# Redesigning an antibody Fv against a DUF2288 protein

The target was a DUF2288 domain-containing protein from Cellvibrionales, possibly a single domain of it: MDRDELNIQTAKISWKELEIFFAKGSAIYVSSKLDLIDVGLEIFLDNKIKIKQWISDDMVSKVSDYQAEAWTNSDATLWSLVIKPWVLVQPLKVTSFHGENKN

The starting binder was an antibody Fv with these heavy-chain and light-chain variable domains: VH: QVQLLQSGAELVRPGSSVKISCKASGYTFTSYDMHWVKQRPGQGLEWIGQIDPSDGETHYNGNFRDKATLTADKSSSTAYMHLSSLTSEDSAVYFCARTKVLLFQLDYWGQGTLVTVSA VL: DIQMTQSPASLSVSVGETVTITCRASENVGFDLIWYQQKQGKSPQLLVYAADNLADGVPSRFSGSGSGTQYSLKINSLQSEDFGSYYCQHSLKKVLTFGAGTKLEIK

The two are predicted to dock like this:
């Protein structure tokens, strides 16, 4: 498993199609501040140090009920990457005049 | 190849203590948490606790908080479990097992160490 | 804390039969349900993780299923090497809990 293989597997997917993974508990939020493919690689490699740091910094977490509701209400499309058994989901970056790039 | 090699069987007297070792090889010892599991003869599995070898942080099953003490030695890639104030209820096979970060699945297990507390 | 109720406690079956073992949690354990196989006199071995994912080297006759509070392990066309004990496990807030186990015996 290398970066090029993961990049090919990365796709824009509607939240409606991802909701089943949220309901199952396998959907993992990845902050738009991180490179989704780098996160996928470290999870695949089971890198405890990096993963624990990202969780502590609230950059990686299970998708919350609040996030899921917001994405449902907005008919969101997200970046998706499967690292079995997880489905990583990352908000699309938005260009904004007035706010932080958080989703 | 990942291997967890435990110390040999122990025959001990009530009221004494024992220290069991679990030597890891084939992977980076500090990158995975180590767990300990008790199995009494003919009975099921009971989780004792875990240790993070990188910093020594531990978490225990409440039933074992006054019974077991977990330590790890990074230089020898060895985890230890100390059992104190032994009684016949402590006679069991004890396993060490390694876990992944996100799922707490015990993917590799030691061969087990039989502890017999003779009355 | 979470209680795990595993059933049946034992089962006497013949080679070639299909068996289902169930594990019920007292509250929603979500994705973090794991199955282990333990053959007589051996260490437990990882069989299924994340409810329905087979560990490496596990034959396809094994399958896991379920969600929420109810989970099952199914063995299609049982083989002689499948006899032994089976345990479910979950984890919540770094606490691991095992089911009481199911002993699968040859009839």
């Amino acid at each position: 498993m290398d970066r090029d293989e993961l990049n090919i597997q990365t796709a824009k997917i509607s939240w409606k199609e991802l909701e089943i993974f949220f309901a199952k508990g396998s959907a993992i939020y990845v902050s738009s501040k991180l490179d989704l493919i780098d996160v996928g690689l470290e999870i695949f490699l089971d890198n405890k140090i990096k993963i624990k740091q990202w969780i502590s910094d609230d950059m990686v977490s299970k998708v919350s009920d609040y996030q899921a509701e917001a994405w449902t209400n907005s008919d969101a499309t997200l970046w998706s990457l499967v690292i079995k058994p997880w489905v990583l989901v990352q908000p699309l970056k938005v260009t904004s005049f007035h706010g932080e790039n958080k989703n | 190849q990942v291997q967890l090699l435990q110390s040999g069987a122990e025959l001990v007297r009530p009221g004494s203590s024992v220290k069991i070792s679990c030597k890891a090889s084939g992977y980076t010892f500090t990158s995975y948490d180590m767990h300990w599991v008790k199995q009494r003869p003919g009975q099921g599995l009971e989780w004792i606790g875990q240790i993070d070898p990188s910093d020594g942080e531990t978490h225990y099953n409440g039933n074992f908080r006054d019974k077991a003490t977990l330590t790890a030695d990074k230089s020898s890639s060895t985890a230890y479990m100390h059992l104190s104030s032994l009684t016949s209820e402590d006679s069991a096979v004890y396993f060490c097992a390694r876990t992944k970060v996100l799922l707490f699945q015990l993917d590799y297990w030691g061969q087990g160490t039989l502890v017999t507390v003779s009355a | 804390d979470i209680q795990m109720t595993q059933s049946p406690a034992s089962l006497s079956v013949s080679v070639g039969e299909t068996v289902t073992i169930t594990c019920r949690a007292s509250e929603n354990v979500g994705f973090d349900l794991i199955w282990y196989q333990q053959k007589q006199g051996k260490s437990p071995q990882l069989l299924v993780y994340a409810a329905d994912n087979l560990a490496d080297g596990v034959p396809s006759r094994f399958s896991g299923s379920g969600s929420g509070t109810q989970y099952s392990l199914k063995i299609n066309s049982l083989q002689s090497e499948d006899f032994g004990s089976y345990y479910c496990q979950h984890s919540l807030k770094k606490v691991l809990t095992f089911g009481a186990g199911t002993k699968l015996e040859i009839k």

Numbering runs sequentially along each chain. All structures and shifts in binding were computed, and none was checked by experiment.

The site was rich in lysine. On one side, the target's helical Lys48 and Lys52 faced heavy-chain Asp33 and Asp52, with the target's loop residue Asp46 nearby. In the middle, CDR-H3 lay against the target's Ile43, Ile51, Pro85 and Trp86. The light chain covered the other side, meeting the target's Lys24, Gly25, Ser26, Lys62, Lys84 and Pro85.

Each trial was compared with the template, meaning the best design up to that point.

## The edges of the site

In the first trial, heavy-chain T30F + light-chain F31Y was predicted to be damaging, and the template was kept. Heavy-chain Thr30 had made a backbone hydrogen bond with the target's Lys48, while light-chain Phe31 had rested against the target's Lys24, Gly25, Ser26, Pro85 and Trp86. The variant could not be placed reliably on the target. Both replacements added bulk, so crowding was plausible, but neither could be singled out.

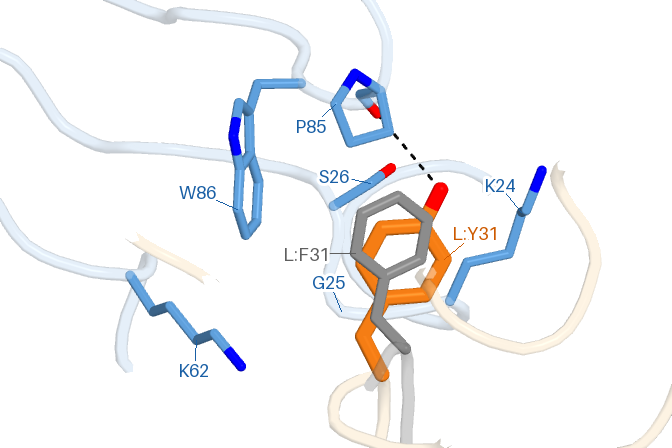
Light-chain F31Y near the target's Lys24, Gly25, Ser26 and Trp86, with the old side chain gray, the new one orange and target residues blue. Each close-up shows one of several predicted models, with close polar atoms joined by dashes; only those that persist from model to model count as bonds in the text.

Heavy-chain S54Y was predicted to be tolerated, without displacing the template. This CDR-H2 serine had only grazed the target's Lys48, and the tyrosine reached Ile49 instead. There was room for a ring, but the extra packing brought no evident benefit.

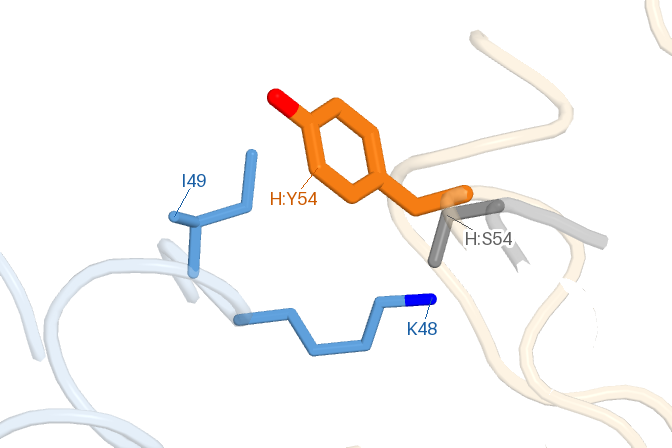
Heavy-chain S54Y beside the target's Lys48 and Ile49.

With heavy-chain T99S + light-chain F31N, predicted binding was stronger, and the pair entered the template. Heavy-chain position 99 had no persistent target contact either way. Light-chain Asn31, however, hydrogen-bonded to the target's Gly25 backbone and to Ser26 and Lys62, made a main-chain bond with Lys24, and still lay against Trp86. Heavy-chain Leu103 lost its contact with the target's Pro85. A small amide probably suited this polar corner better than a phenyl ring, although an indirect contribution from T99S could not be excluded.

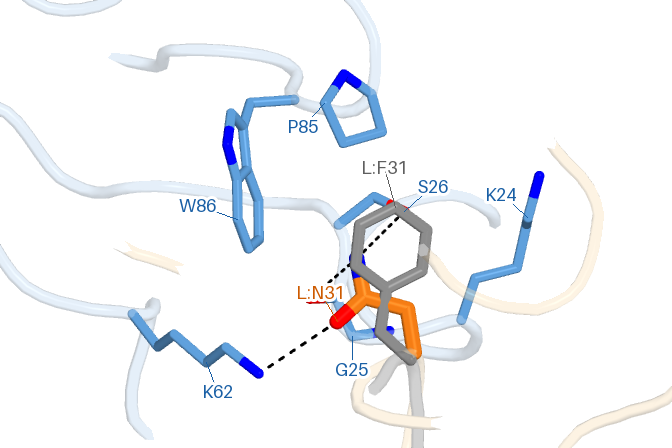
Light-chain F31N among the target's Lys24, Gly25, Ser26, Lys62 and Trp86.

## Around Asp46, Lys48 and Lys52

Heavy-chain V101E left predicted binding essentially unchanged and was not adopted. The CDR-H3 valine had packed against the target's Lys48 and Ile51, and the longer glutamate extended that contact to Lys52. It formed no salt bridge, while heavy-chain Asp33 lost its own to Lys52, so gain and loss may have cancelled.

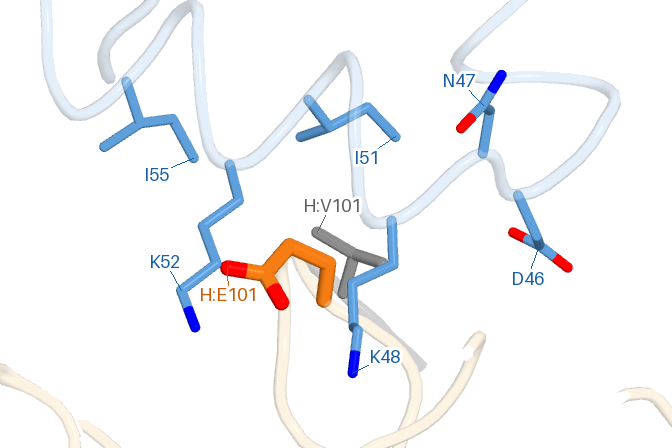
Heavy-chain V101E with the target's Lys48, Ile51 and Lys52.

Heavy-chain Y32H + K100R was predicted to be advantageous and became part of the template. Both original residues had simply leaned on the target's Asp46. His32 now hydrogen-bonded to it, and Arg100 added a salt bridge to its packing. Imidazole and guanidinium groups are natural partners for a carboxylate, which could explain the gain, but their shares were not separated.

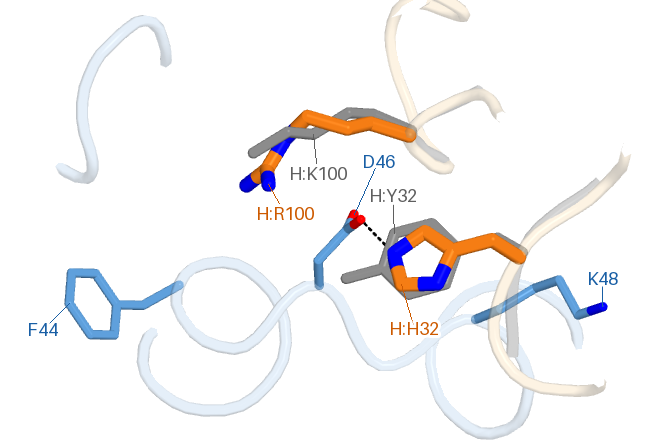
Heavy-chain Y32H + K100R near the target's Phe44, Asp46 and Lys48.

Predicted binding weakened with heavy-chain D33G + P53E, so the template stood. Asp33 had been paired with the target's Lys48 and Lys52, whereas glycine hardly reached Lys48. Glu53 formed a salt bridge with Lys48, which the proline had only brushed, and heavy-chain His32 gained a backbone hydrogen bond with the same lysine. Moving the acid apparently did not make up for removing Asp33, though losing proline's rigidity may also have mattered.

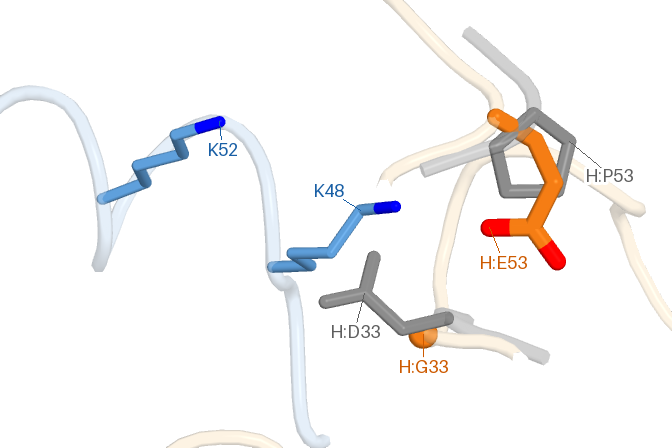
Heavy-chain D33G + P53E facing the target's Lys48 and Lys52.

## The Lys24 corner and the charged patch

Light-chain N31T + Y49I was predicted to be damaging and was set aside. Thr31 hydrogen-bonded to the target's Gly25 backbone and Lys62, but lacked the asparagine's bonds with Lys24 and Ser26 and its packing on Trp86. Framework position 49 touched the target's Pro85 as either residue. Elsewhere, light-chain Asp32 regained a salt bridge to Lys62 and heavy-chain Arg100 lost its bridge to Asp46. The branched threonine may have fitted less well, or isoleucine may have covered the proline less well than an aromatic ring.

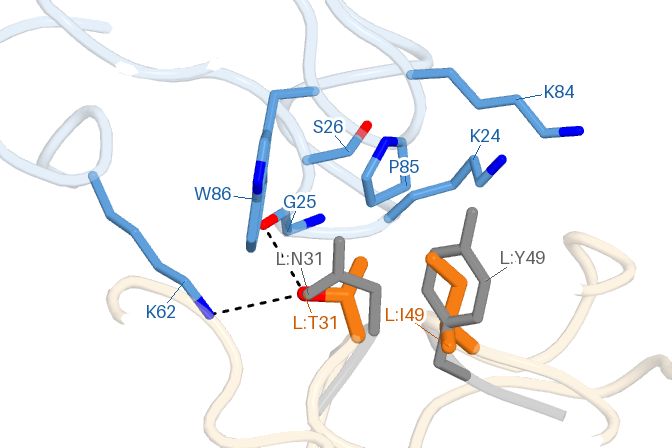
Light-chain N31T + Y49I with the target's Lys24, Ser26, Pro85 and Trp86.

For heavy-chain D33S + R100S, predicted binding was much weaker, and the template remained. The serines removed the acid facing the target's Lys48 and Lys52 together with the base facing Asp46. No dependable model of the complex emerged, suggesting that these complementary charges helped to position the heavy chain.

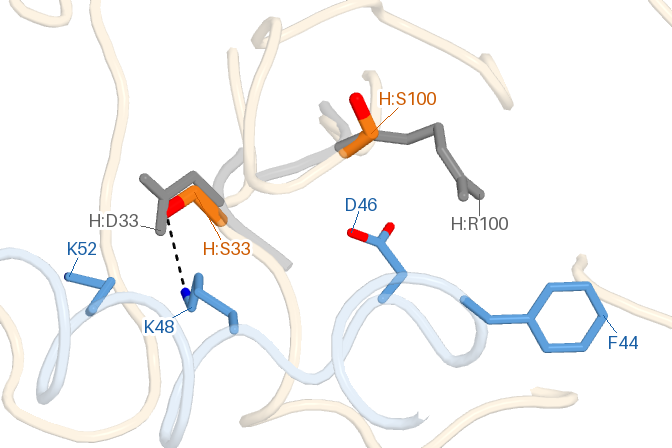
Heavy-chain D33S + R100S near the target's Asp46, Lys48 and Lys52.

Light-chain G30K gave weaker predicted binding and was dropped. The glycine had just skimmed the target's Lys24, and lysine did little more, brushing Gly25 as well. Next door, light-chain Asn31 lost its hydrogen bonds with Lys24 and Ser26, although light-chain Asp32 picked up a salt bridge with Lys62. The loop may have needed glycine's conformational freedom, or a positive charge may have been unwelcome beside Lys24.

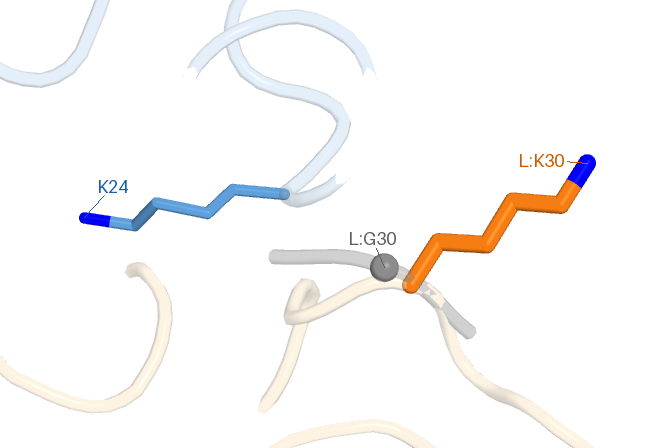
Light-chain G30K beside the target's Lys24.

## CDR-H1 and its neighbours

Heavy-chain S31G was predicted to be advantageous, and the template took it up. Serine and glycine both made only glancing contact with the target's Asp46 and Lys48, so the contacts did not explain the gain. A subtle easing of the CDR-H1 backbone was one possibility.

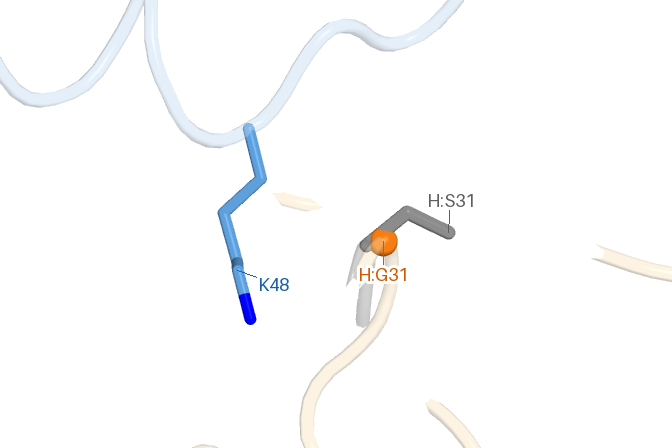
Heavy-chain S31G next to the target's Lys48.

Heavy-chain G31K + V101K was predicted to be severely damaging, leaving the template as it was. Gly31 had sat at the fringe of the target's Asp46 and Lys48. Val101 had made a backbone hydrogen bond with Asp46 and packed against it, Lys48 and Ile51. The variant had no reliable binding orientation. Repulsion from the target's lysines was a likely cause, though either replacement might have been responsible.

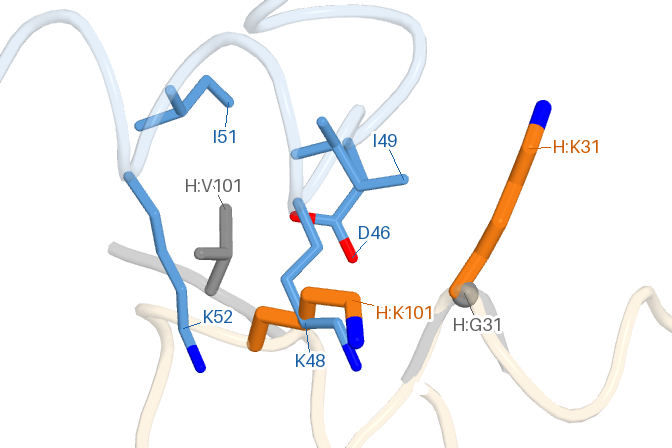
Heavy-chain G31K + V101K laid onto the template's pose, near the target's Asp46, Lys48, Ile51 and Lys52.

Predicted binding fell sharply with heavy-chain G31S + D52N, which was not carried forward. Again the complex could not be modelled with confidence. G31S merely restored a peripheral serine that earlier templates had accommodated, which pointed to D52N for the collapse. Heavy-chain Asp52 had formed salt bridges with the target's Lys48 and Lys52. Asparagine has nearly the same shape but is neutral, so the charge itself seemed to be what counted.

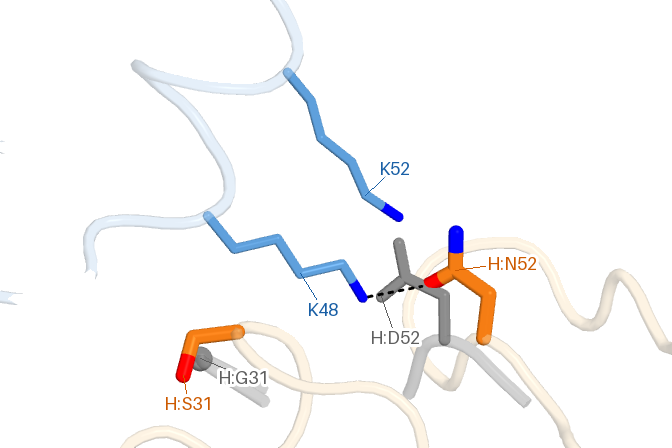
Heavy-chain G31S + D52N near the target's Lys48 and Lys52.

## CDR-H3 and CDR-L2

Heavy-chain L103T was predicted to be tolerated, with no advantage over the template, which stayed. Leucine had rested on the target's Trp86, and threonine touched both Trp86 and Pro85, while light-chain Asn31 lost its hydrogen bond to Ser26. This position evidently did not require a large hydrophobic side chain.

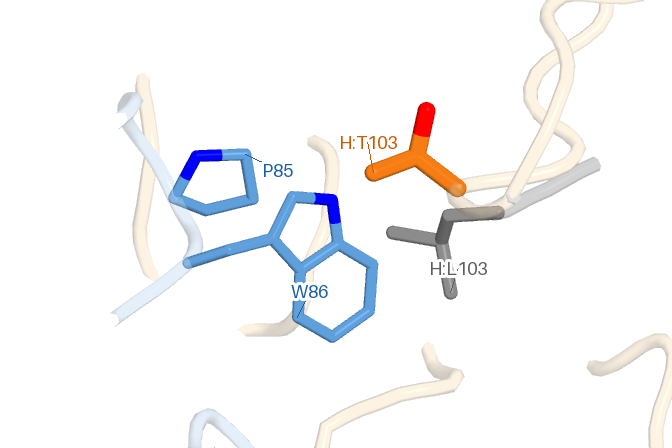
Heavy-chain L103T against the target's Pro85 and Trp86.

Light-chain D52G made predicted binding weaker and was discarded. The CDR-L2 aspartate had formed a salt bridge with the target's Lys24, and glycine made no lasting contact at all. Since this was a lone replacement, the lost ion pair was the simplest explanation.

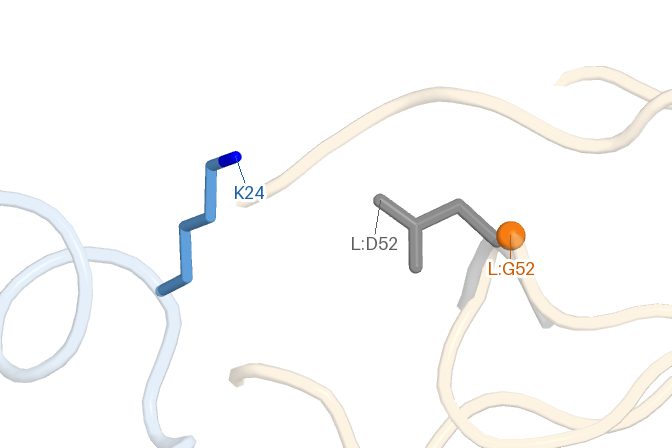
Light-chain D52G beside the target's Lys24.

The prediction for heavy-chain D33N + R100G was strongly damaging, and the template was retained. Asp33 had bridged to the target's Lys48 and Lys52, and in this template Arg100 had packed against Asp46 without a salt bridge. As with the serines at these positions, no trustworthy complex resulted. Keeping an aspartate-like shape at position 33 was not enough, at least with the arginine also gone.

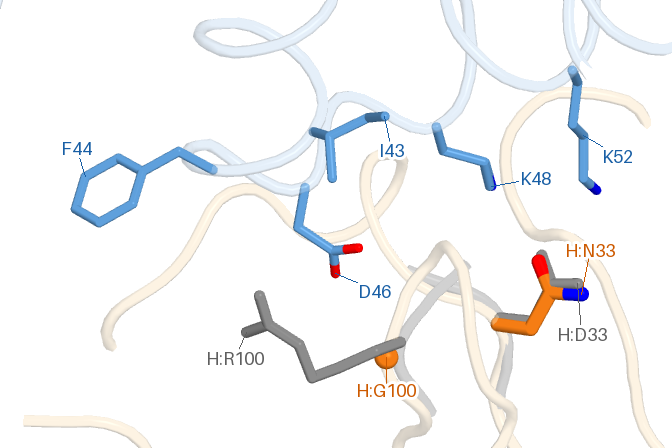
Heavy-chain D33N + R100G laid onto the template's pose, near the target's Asp46, Lys48 and Lys52.

Light-chain D52I + N53V was predicted to be damaging and was not kept. Valine preserved the asparagine's contact with the target's Lys84, but isoleucine, like glycine before it, lost the hold on Lys24. That shared result suggested a need for the aspartate's charge rather than mere bulk, although the valine's effect was not isolated.

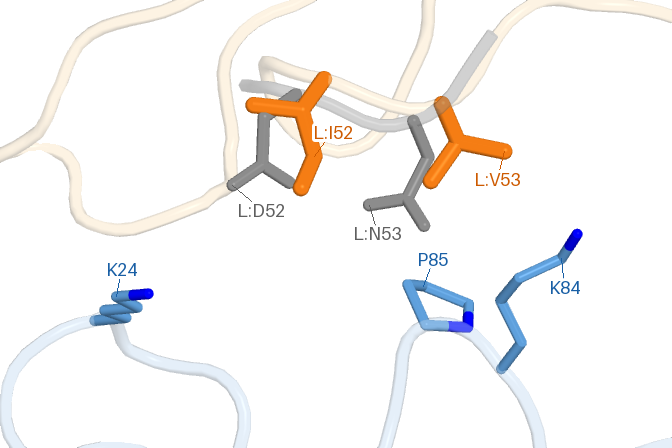
Light-chain D52I + N53V with the target's Lys24, Lys84 and Pro85.

Heavy-chain V101E + light-chain N53Y strengthened predicted binding and became the template. Heavy-chain Glu101 kept the backbone hydrogen bond with the target's Asp46 and the packing against Lys48 and Ile51, trading its packing on Asp46 for contact with Lys52. Light-chain Tyr53 spread from Lys84 onto Pro85, and aromatic rings pack well against proline. Because V101E alone had been neutral, the tyrosine was the likelier source of the gain. That earlier trial had used a different template, however, so the inference remained tentative.

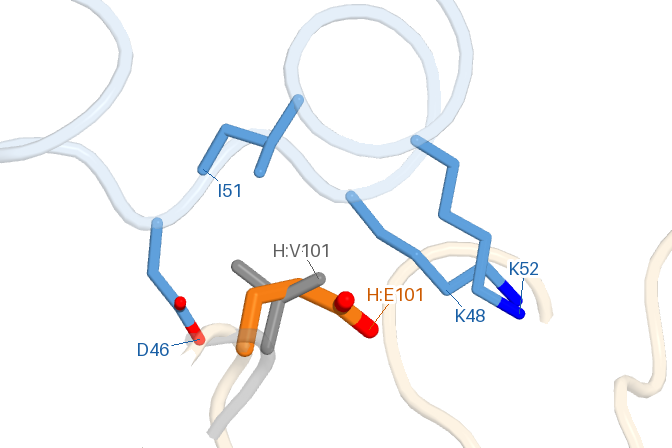
Heavy-chain V101E with the target's Asp46, Lys48, Ile51 and Lys52.

## What the target wants

The best design overall carried heavy-chain S31G + Y32H + T99S + K100R + V101E and light-chain F31N + N53Y. Its interface was modelled with confidence, and its predicted binding was far stronger than at the start.

Its sequence was: VH: QVQLLQSGAELVRPGSSVKISCKASGYTFTGHDMHWVKQRPGQGLEWIGQIDPSDGETHYNGNFRDKATLTADKSSSTAYMHLSSLTSEDSAVYFCARSRELLFQLDYWGQGTLVTVSA VL: DIQMTQSPASLSVSVGETVTITCRASENVGNDLIWYQQKQGKSPQLLVYAADYLADGVPSRFSGSGSGTQYSLKINSLQSEDFGSYYCQHSLKKVLTFGAGTKLEIK

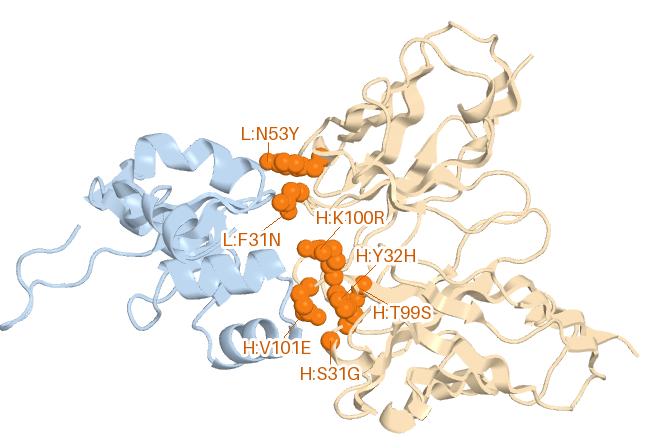
The whole final complex, with the target pale blue, the binder pale orange and side chains that differ from the start as orange spheres.

The predictions favored acids opposite the target's lysines: heavy-chain Asp33 and Asp52 for Lys48 and Lys52, and light-chain Asp52 for Lys24. Near the target's Asp46 they favored heavy-chain His32 and Arg100 as a pair, although their polar bonds to it did not persist in the final model, with glycine at heavy-chain position 31.

In the middle, heavy-chain Leu102 packed against the target's Ile43, Ile51 and Trp86, but was never varied. Beside it, position 101 accepted valine or glutamate, and position 103 leucine or threonine. On the light chain, the favored designs had a small hydrogen-bonding asparagine at position 31 and tyrosines at 49 and 53 against the target's Pro85.

The predictions argued against removing or neutralizing those three aspartates, and against adding lysines near a surface that already carried so many.